Client: My target is a type II toxin-antitoxin toxin of the RelE/ParE family, from the Bacteroidota/Chlorobiota group. Where does my nanobody sit on it?

Target: MKHVGVDQYWQRHDRLSPAIRKLVEHNFSVIKEYPNHPLLRLKKIDGIWSMRIGSRHRALAIEDGDTIIWFWIGTYRQYLKFIH

Starting nanobody: QVQLQESGGGLVQPGGSLRLSCAASGFNSSMKAVGWFRQAPGKEREFVAASSRSGGSTNYADSVKGRFTISTDNAKNTVYLQMNSLNSGDTAVYYCAAKPGSSQNYSLEEFYAYWGQGTQVTVSS

Folding the sequences together gives this model.
């Protein structure tokens, strides 16, 4: 399973604090070895992946073939706007 | 792979009309809507209009209501933006974009996963 981020994802990612960016890096390293690790809280609904980044952030991705494409990262409050 | 290509931009006189097209390919079932955004020089990109792929839901920015109409041709996987009564405030690069998920928060550009390269619309005075 290949993971890629689109330009808009990296633009939002790069505006995060250094601490949150380190959590992102850690969580993607965990996905490689333990994709079902409970702290990631990976959920897939209707082809849309959600991953927890610390207590206050989420990242979103879609599947496109064998590739997971990350298109958004933000706060949990912003994420609630996506699912409602 | 999802790909979007805009066409139909150009130079038009005030009061004139243009029809933009967004040809889509490679859509999967998670892509639920297509939207149009625009960006004028020196300004932030703004929402224009969006339509669900099912055709049951549309939304328009207040600044274009009554002048612009979004429509779809499912046989061609193409979304159209008919722009009437154009004025100088409509001069911008117009982008189409695809949104996953069933929520109807069409104006929030951050939730659009795929974007076209844009087409220039210029309304000359």
């Amino acid at each position: 399973m290949k993971h890629v981020g689109v330009d808009q994802y990296w633009q939002r990612h790069d505006r995060l604090s250094p601490a949150i960016r380190k959590l992102v890096e850690h969580n993607f390293s965990v996905i490689k070895e333990y994709p079902n690790h409970p702290l990631l809280r990976l959920k897939k609904i209707d082809g849309i992946w959600s991953m927890r980044i610390g207590s206050r952030h989420r990242a979103l991705a879609i599947e496109d073939g064998d590739t997971i494409i990350w298109f958004w990262i933000g706060t949990y409050r912003q994420y609630l706007k996506f699912i409602h | 792979q999802v790909q979007l290509q805009e066409s139909g931009g150009g130079l038009v006189q005030p009061g004139g009309s243009l029809r933009l097209s967004c040809a889509a390919s490679g859509f999967n079932s998670s892509m639920k809507a297509v939207g149009w955004f625009r960006q004028a020089p020196g300004k932030e990109r703004e929402f224009v209009a969006a339509s669900s792929r099912s055709g049951g839901s549309t939304n328009y920015a207040d600044s274009v209501k009554g002048r612009f109409t979004i429509s779809t041709d499912n046989a061609k996987n193409t979304v159209y933006l008919q722009m009437n009564s154009l004025n100088s405030g409509d001069t911008a690069v117009y982008y189409c974009a695809a949104k996953p998920g069933s929520s109807q928060n069409y104006s929030l550009e951050e939730f659009y996963a795929y974007w076209g390269q844009g087409t220039q619309v210029t309304v000359s005075s």

Consultant: It covers a hydrophobic patch formed by target strand residues Ile48, Ile62, Phe71 and Trp72 and helix residue Phe82, with charged residues nearby. Structures and binding changes alike are computed, not measured. Numbering is sequential along each chain.

Client: Does the S30K/P100A mutant bind worse than the starting design?

Consultant: Yes, it is predicted to bind far worse. Originally, CDR1 Ser30 touches target Gly47, and CDR3 Pro100 nestles among target Ile48, Ile62, Phe71 and Phe82. The mutant cannot be placed reliably. Alanine may underfill the patch, but either replacement could be responsible.

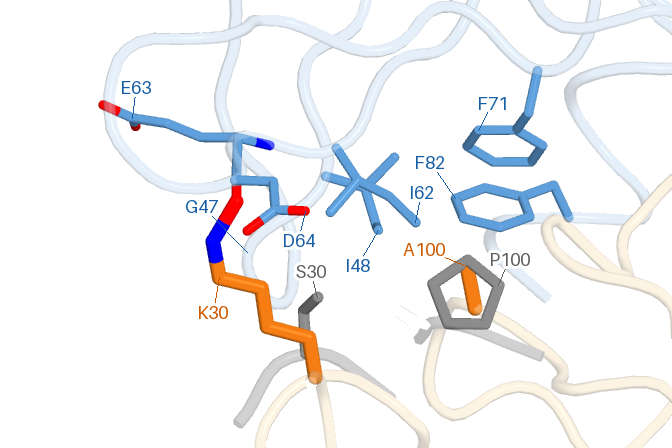
S30K/P100A near target Gly47, Ile48, Ile62, Phe71 and Phe82, with old side chains gray, new ones orange and target residues blue. Throughout, dashed lines are the polar contacts of just the one model drawn; the text counts only contacts that most of the models share.

Client: Which way does binding move with S107G/A113V?

Consultant: Upward, in the prediction, making this the running best. In CDR3, position 107 makes no lasting contact either way, while valine, like alanine, meets target Phe71. Its extra bulk may fit that ring better, though the replacements are not tested separately.

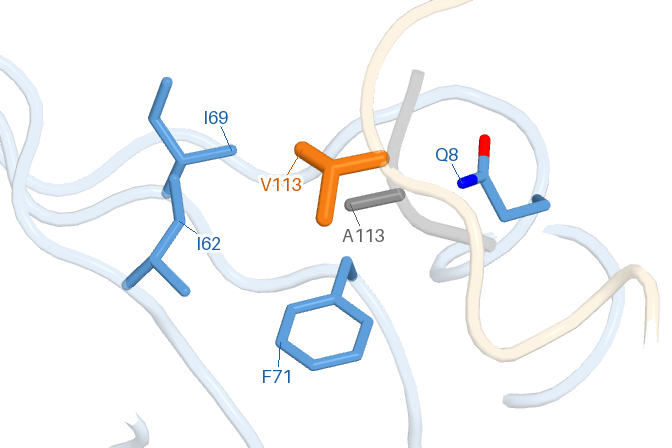
A113V near target Gln8, Ile62, Ile69 and Phe71.

Client: S30R and the running best bind about equally: true or false?

Consultant: True, as modelled, so Ser30 stays. The CDR1 arginine turns glancing contacts into packing against target Gly47 and a salt bridge with target Glu63. Hydrogen bonds lost from binder Ser102 to target Asp46 may offset that.

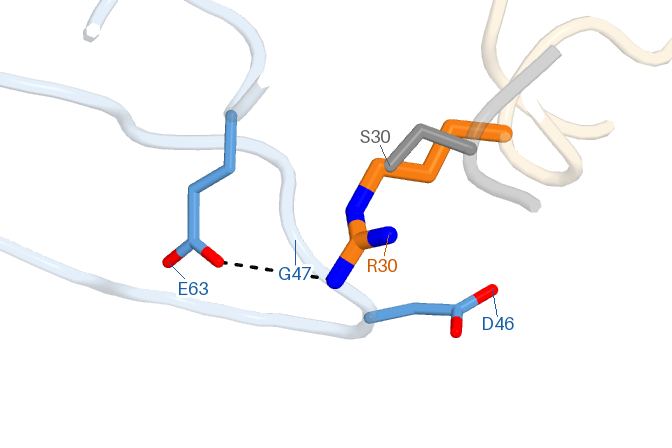
S30R near target Asp46, Gly47 and Glu63.

Client: Would binding stay the same with N28D/E110D?

Consultant: No, predicted binding falls sharply. CDR1 Asn28 only grazes the target, whereas aspartate brings a like charge near target Asp64. In CDR3, Asp110 trades packing on target Trp72 for bonds to target Gln8 and Arg12. Repulsion, lost packing or both may outweigh those gains.

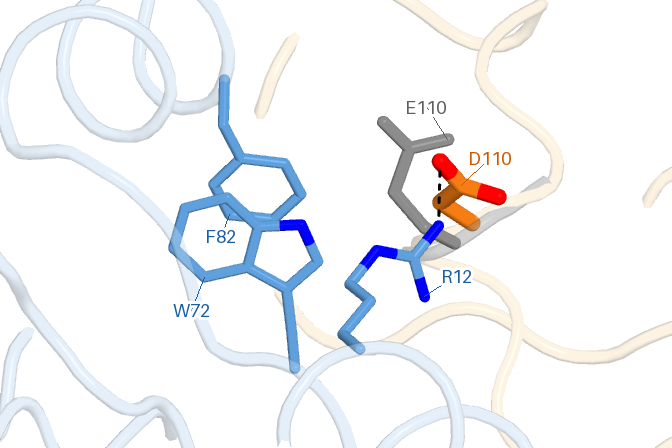
E110D near target Arg12, Trp72 and Phe82.

Client: What happens with K99R?

Consultant: Binding is expected to improve, and this becomes the running best. CDR3 Lys99 has no stable partner, but arginine lies against target Phe82 and hydrogen-bonds to its backbone. The charge is unchanged, so arginine's reach and flat guanidinium group probably matter.

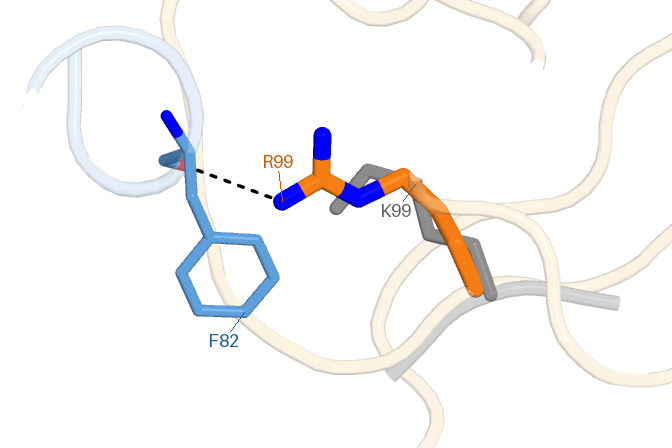
K99R beside target Phe82.

Client: Is F111V/V113W stronger, weaker or unchanged?

Consultant: Much weaker, by prediction. CDR3 Phe111 normally contacts target Trp72, Lys81 and Phe82, while binder Val113 meets target Phe71. No dependable arrangement emerges for the mutant; a cavity at 111 or crowding at 113 is plausible.

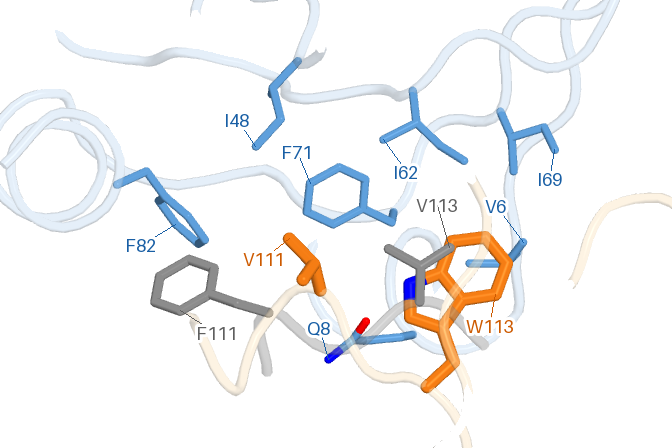
F111V/V113W near target Ile62, Phe71 and Phe82.

Client: Is M31F/P100M worse than the running best?

Consultant: Yes, computed binding is worse. CDR1 position 31 loses target Ile62, while Met100 keeps only that residue from proline's hydrophobic cluster. Larger hydrophobic side chains do not necessarily pack better, and proline's rigidity may also help shape CDR3.

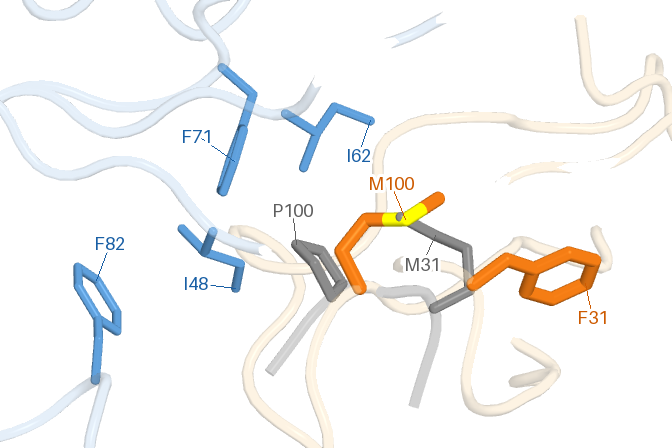
M31F/P100M near target Ile48, Ile62, Phe71 and Phe82.

Client: In which direction does N28Q/F111V take binding?

Consultant: Steeply downward, in the model. Binder Gln28 keeps asparagine's hydrogen bond to the target Glu63 backbone. Binder Val111 touches target Phe71 and Phe82 but gives up Trp72 and Lys81, making the missing aromatic ring the likelier cause.

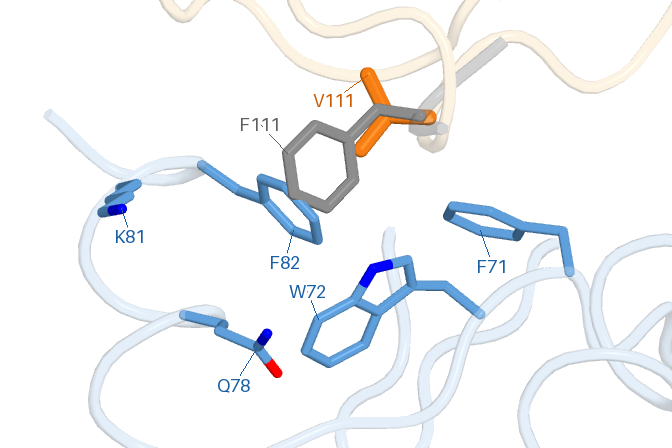
F111V near target Phe71, Trp72, Lys81 and Phe82.

Client: True or false: N105S leaves binding about level?

Consultant: True, as predicted, and the running best stands. Neither side chain holds a contact from this CDR3 position, which probably explains the indifference.

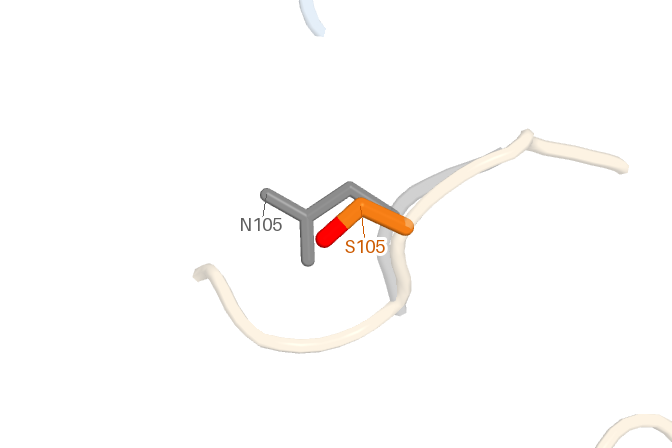
N105S, with no target residue close enough to draw.

Client: If M31F/R99K were the only difference, would binding hold?

Consultant: No, it is predicted to decrease. Binder Phe31 touches target Ile62 as methionine does, but binder Lys99 loses arginine's hold on target Phe82. Undoing the earlier gain probably contributes.

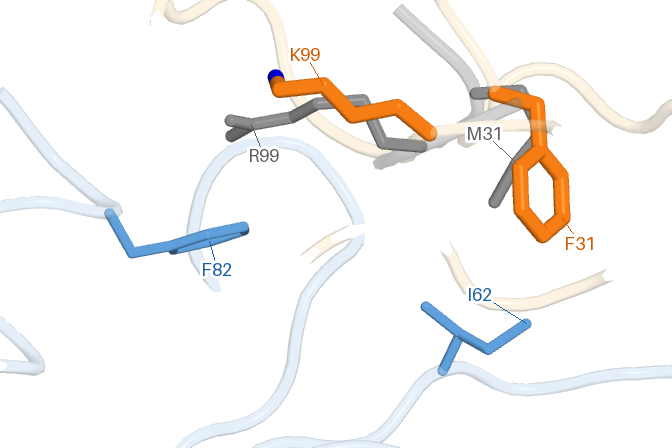
M31F/R99K near target Ile62 and Phe82.

Client: What does R99K/V113S do?

Consultant: Modelled binding deteriorates greatly, and the mutant's placement is uncertain. Besides removing the arginine that holds target Phe82, it replaces the valine against target Phe71 with a small polar residue, presumably a poor partner for that ring.

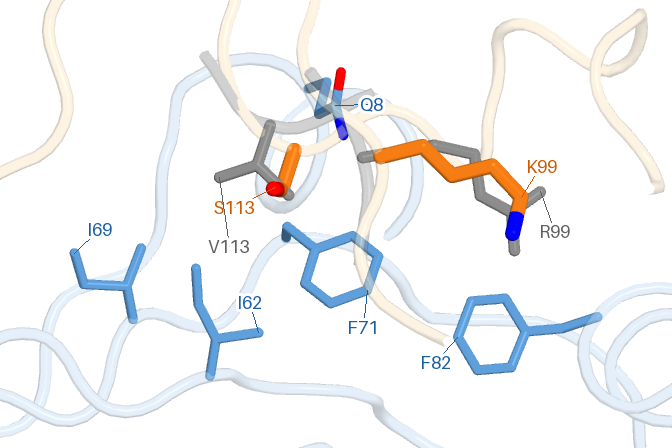
R99K/V113S near target Phe71 and Phe82.

Client: Where does G101A belong: stronger, weaker or no change?

Consultant: Weaker, as computed. CDR3 Gly101 just brushes target Ile48 and Phe82. Alanine packs against the latter, while binder Ser30 loses target Gly47. The loop may need glycine's backbone freedom more than an extra contact.

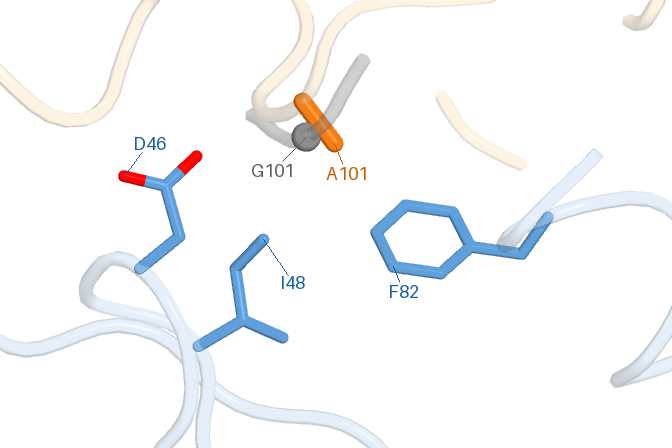
G101A near target Asp46, Ile48 and Phe82.

Client: Does S103K make a worse binder?

Consultant: Yes, a worse one in the prediction. CDR3 Ser103 skims the target's C-terminal end, where lysine settles against Ile83 and His84. However, binder Arg99 loses target Phe82, and binder Lys32 loses its salt bridge to target Asp46, apparently a poor exchange.

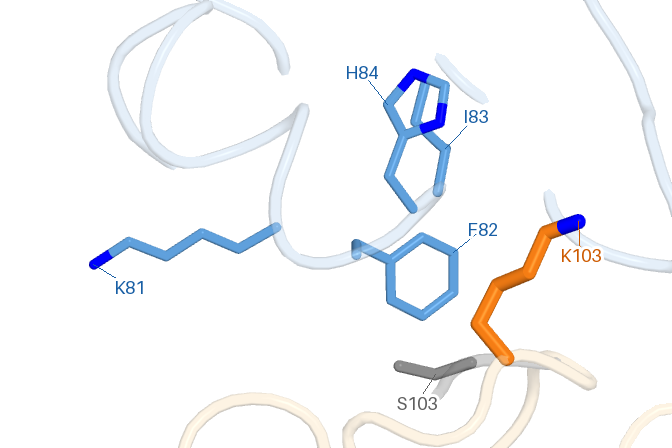
S103K near target Lys81, Phe82, Ile83 and His84.

Client: Which way, if any, does N28T/N105S shift binding?

Consultant: Predicted binding rises, giving a new running best. Binder Thr28 gives up the hydrogen bond to target Glu63, and binder Ser105 now grazes target His84, so their own contacts explain little. The benefit may be indirect: binder Ser103 gains a hydrogen bond to the target His84 backbone, and binder Phe111 reaches target Leu60. N105S alone is neutral, which suggests threonine or the combination matters.

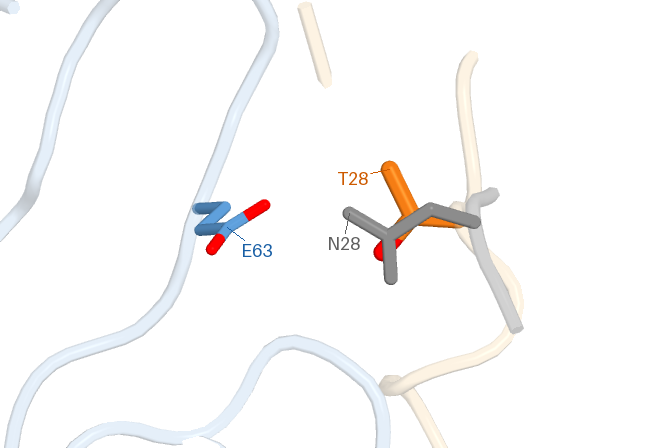
N28T beside target Glu63.

Client: P100L/E110Q roughly matches the running best: true or false?

Consultant: False; it is expected to bind far worse, and has no trustworthy placement. Binder Glu110 ordinarily forms a salt bridge with target Arg12 and hydrogen-bonds to target Trp72. Glutamine removes that charge, while leucine may fit proline's hydrophobic niche poorly. Their effects cannot be separated.

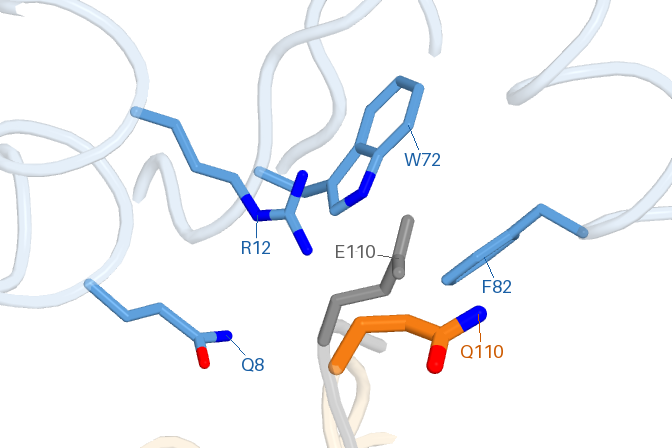
E110Q near target Gln8, Arg12, Trp72 and Phe82.

Client: Would binding remain the same with S105M/E110L?

Consultant: No, computed binding drops greatly, again without a reliable complex. Leucine cannot reproduce glutamate's side-chain bonds to target Arg12 and Trp72. Binder Ser105 only brushes target His84, though a bulkier methionine there could also interfere.

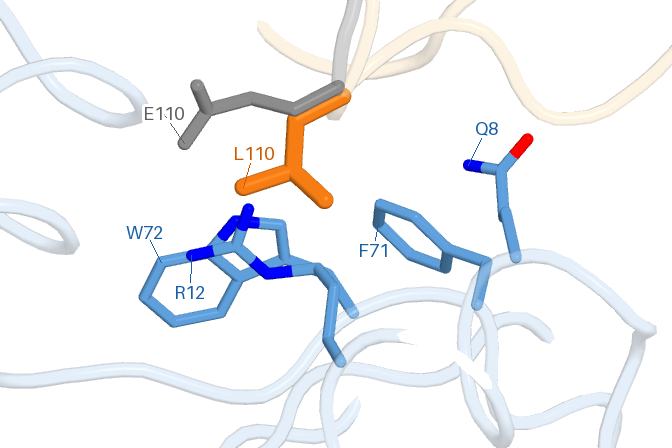
E110L, with the mutant laid onto the earlier design's pose, near target Gln8, Arg12, Phe71 and Trp72.

Client: How does binding respond to L108N/F111L?

Consultant: It weakens in the model. CDR3 position 108 shifts from target Lys81 to Phe82. Binder Leu111 keeps target Phe82 but loses Leu60, Trp72 and Lys81, suggesting that leucine, like valine, cannot span the surface phenylalanine covers.

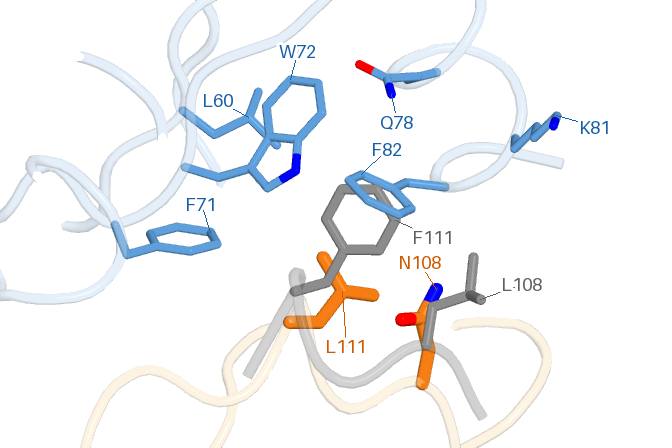
L108N/F111L near target Leu60, Trp72, Lys81 and Phe82.

Client: How would you sort Y114N: stronger, weaker or unchanged?

Consultant: As a weaker predicted binder. CDR3 Tyr114 rests on target Ile62 and hydrogen-bonds to target Asp64. Asparagine does neither, probably being too short, and binder Met31 also slips off target Ile62.

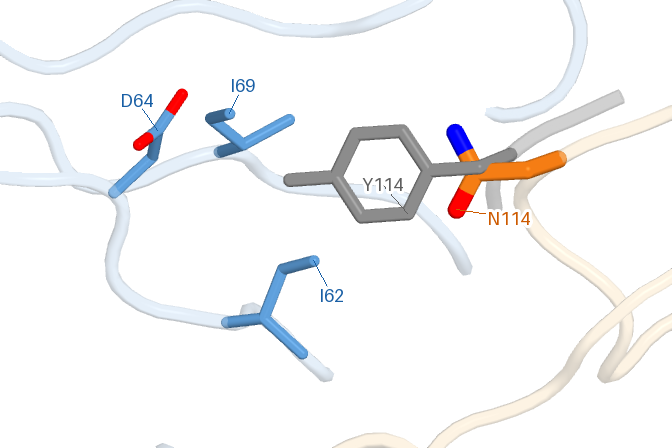
Y114N near target Ile62, Asp64 and Ile69.

Client: Which design comes out best overall?

Consultant: The one carrying N28T/K99R/N105S/S107G/A113V. It is predicted to bind far better than the start, with a confidently modelled interface.

Final nanobody: QVQLQESGGGLVQPGGSLRLSCAASGFTSSMKAVGWFRQAPGKEREFVAASSRSGGSTNYADSVKGRFTISTDNAKNTVYLQMNSLNSGDTAVYYCAARPGSSQSYGLEEFYVYWGQGTQVTVSS

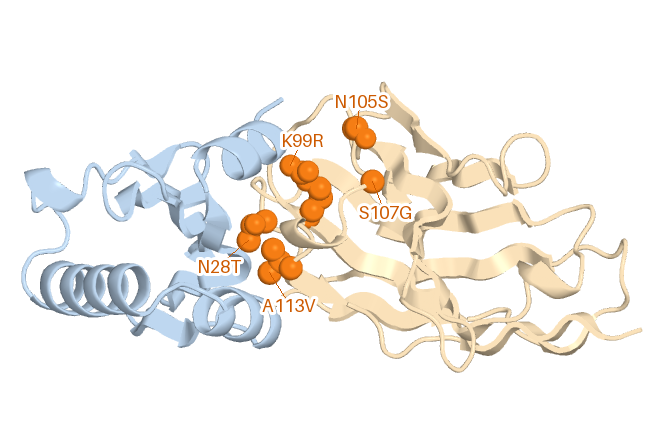
The final complex, target pale blue and binder pale orange, with side chains that differ from the start as orange spheres.

Client: So what does this target want from a binder?

Consultant: The predictions favor a CDR3 fitted closely to the hydrophobic patch: compact Pro100 at its center, aromatic Phe111 across target Trp72 and Phe82, and a modest hydrophobic residue such as Val113 against target Phe71. CDR1 Met31 adds packing on target Ile62. They also favor side chains that combine packing with polar bonds: binder Arg99 at target Phe82, binder Glu110 at target Arg12 and Trp72, and binder Tyr114 at target Ile62 and Asp64.

Single replacements support keeping binder Arg99, Gly101, Ser103 and Tyr114; the other preferences are inferred from paired changes. On the binder, the predictions discourage negative charge near target Asp64, shrinking 111 or 114, neutralizing 110, and enlarging 100, 101 or 103. They favor a new contact only when the rest of the interface largely holds.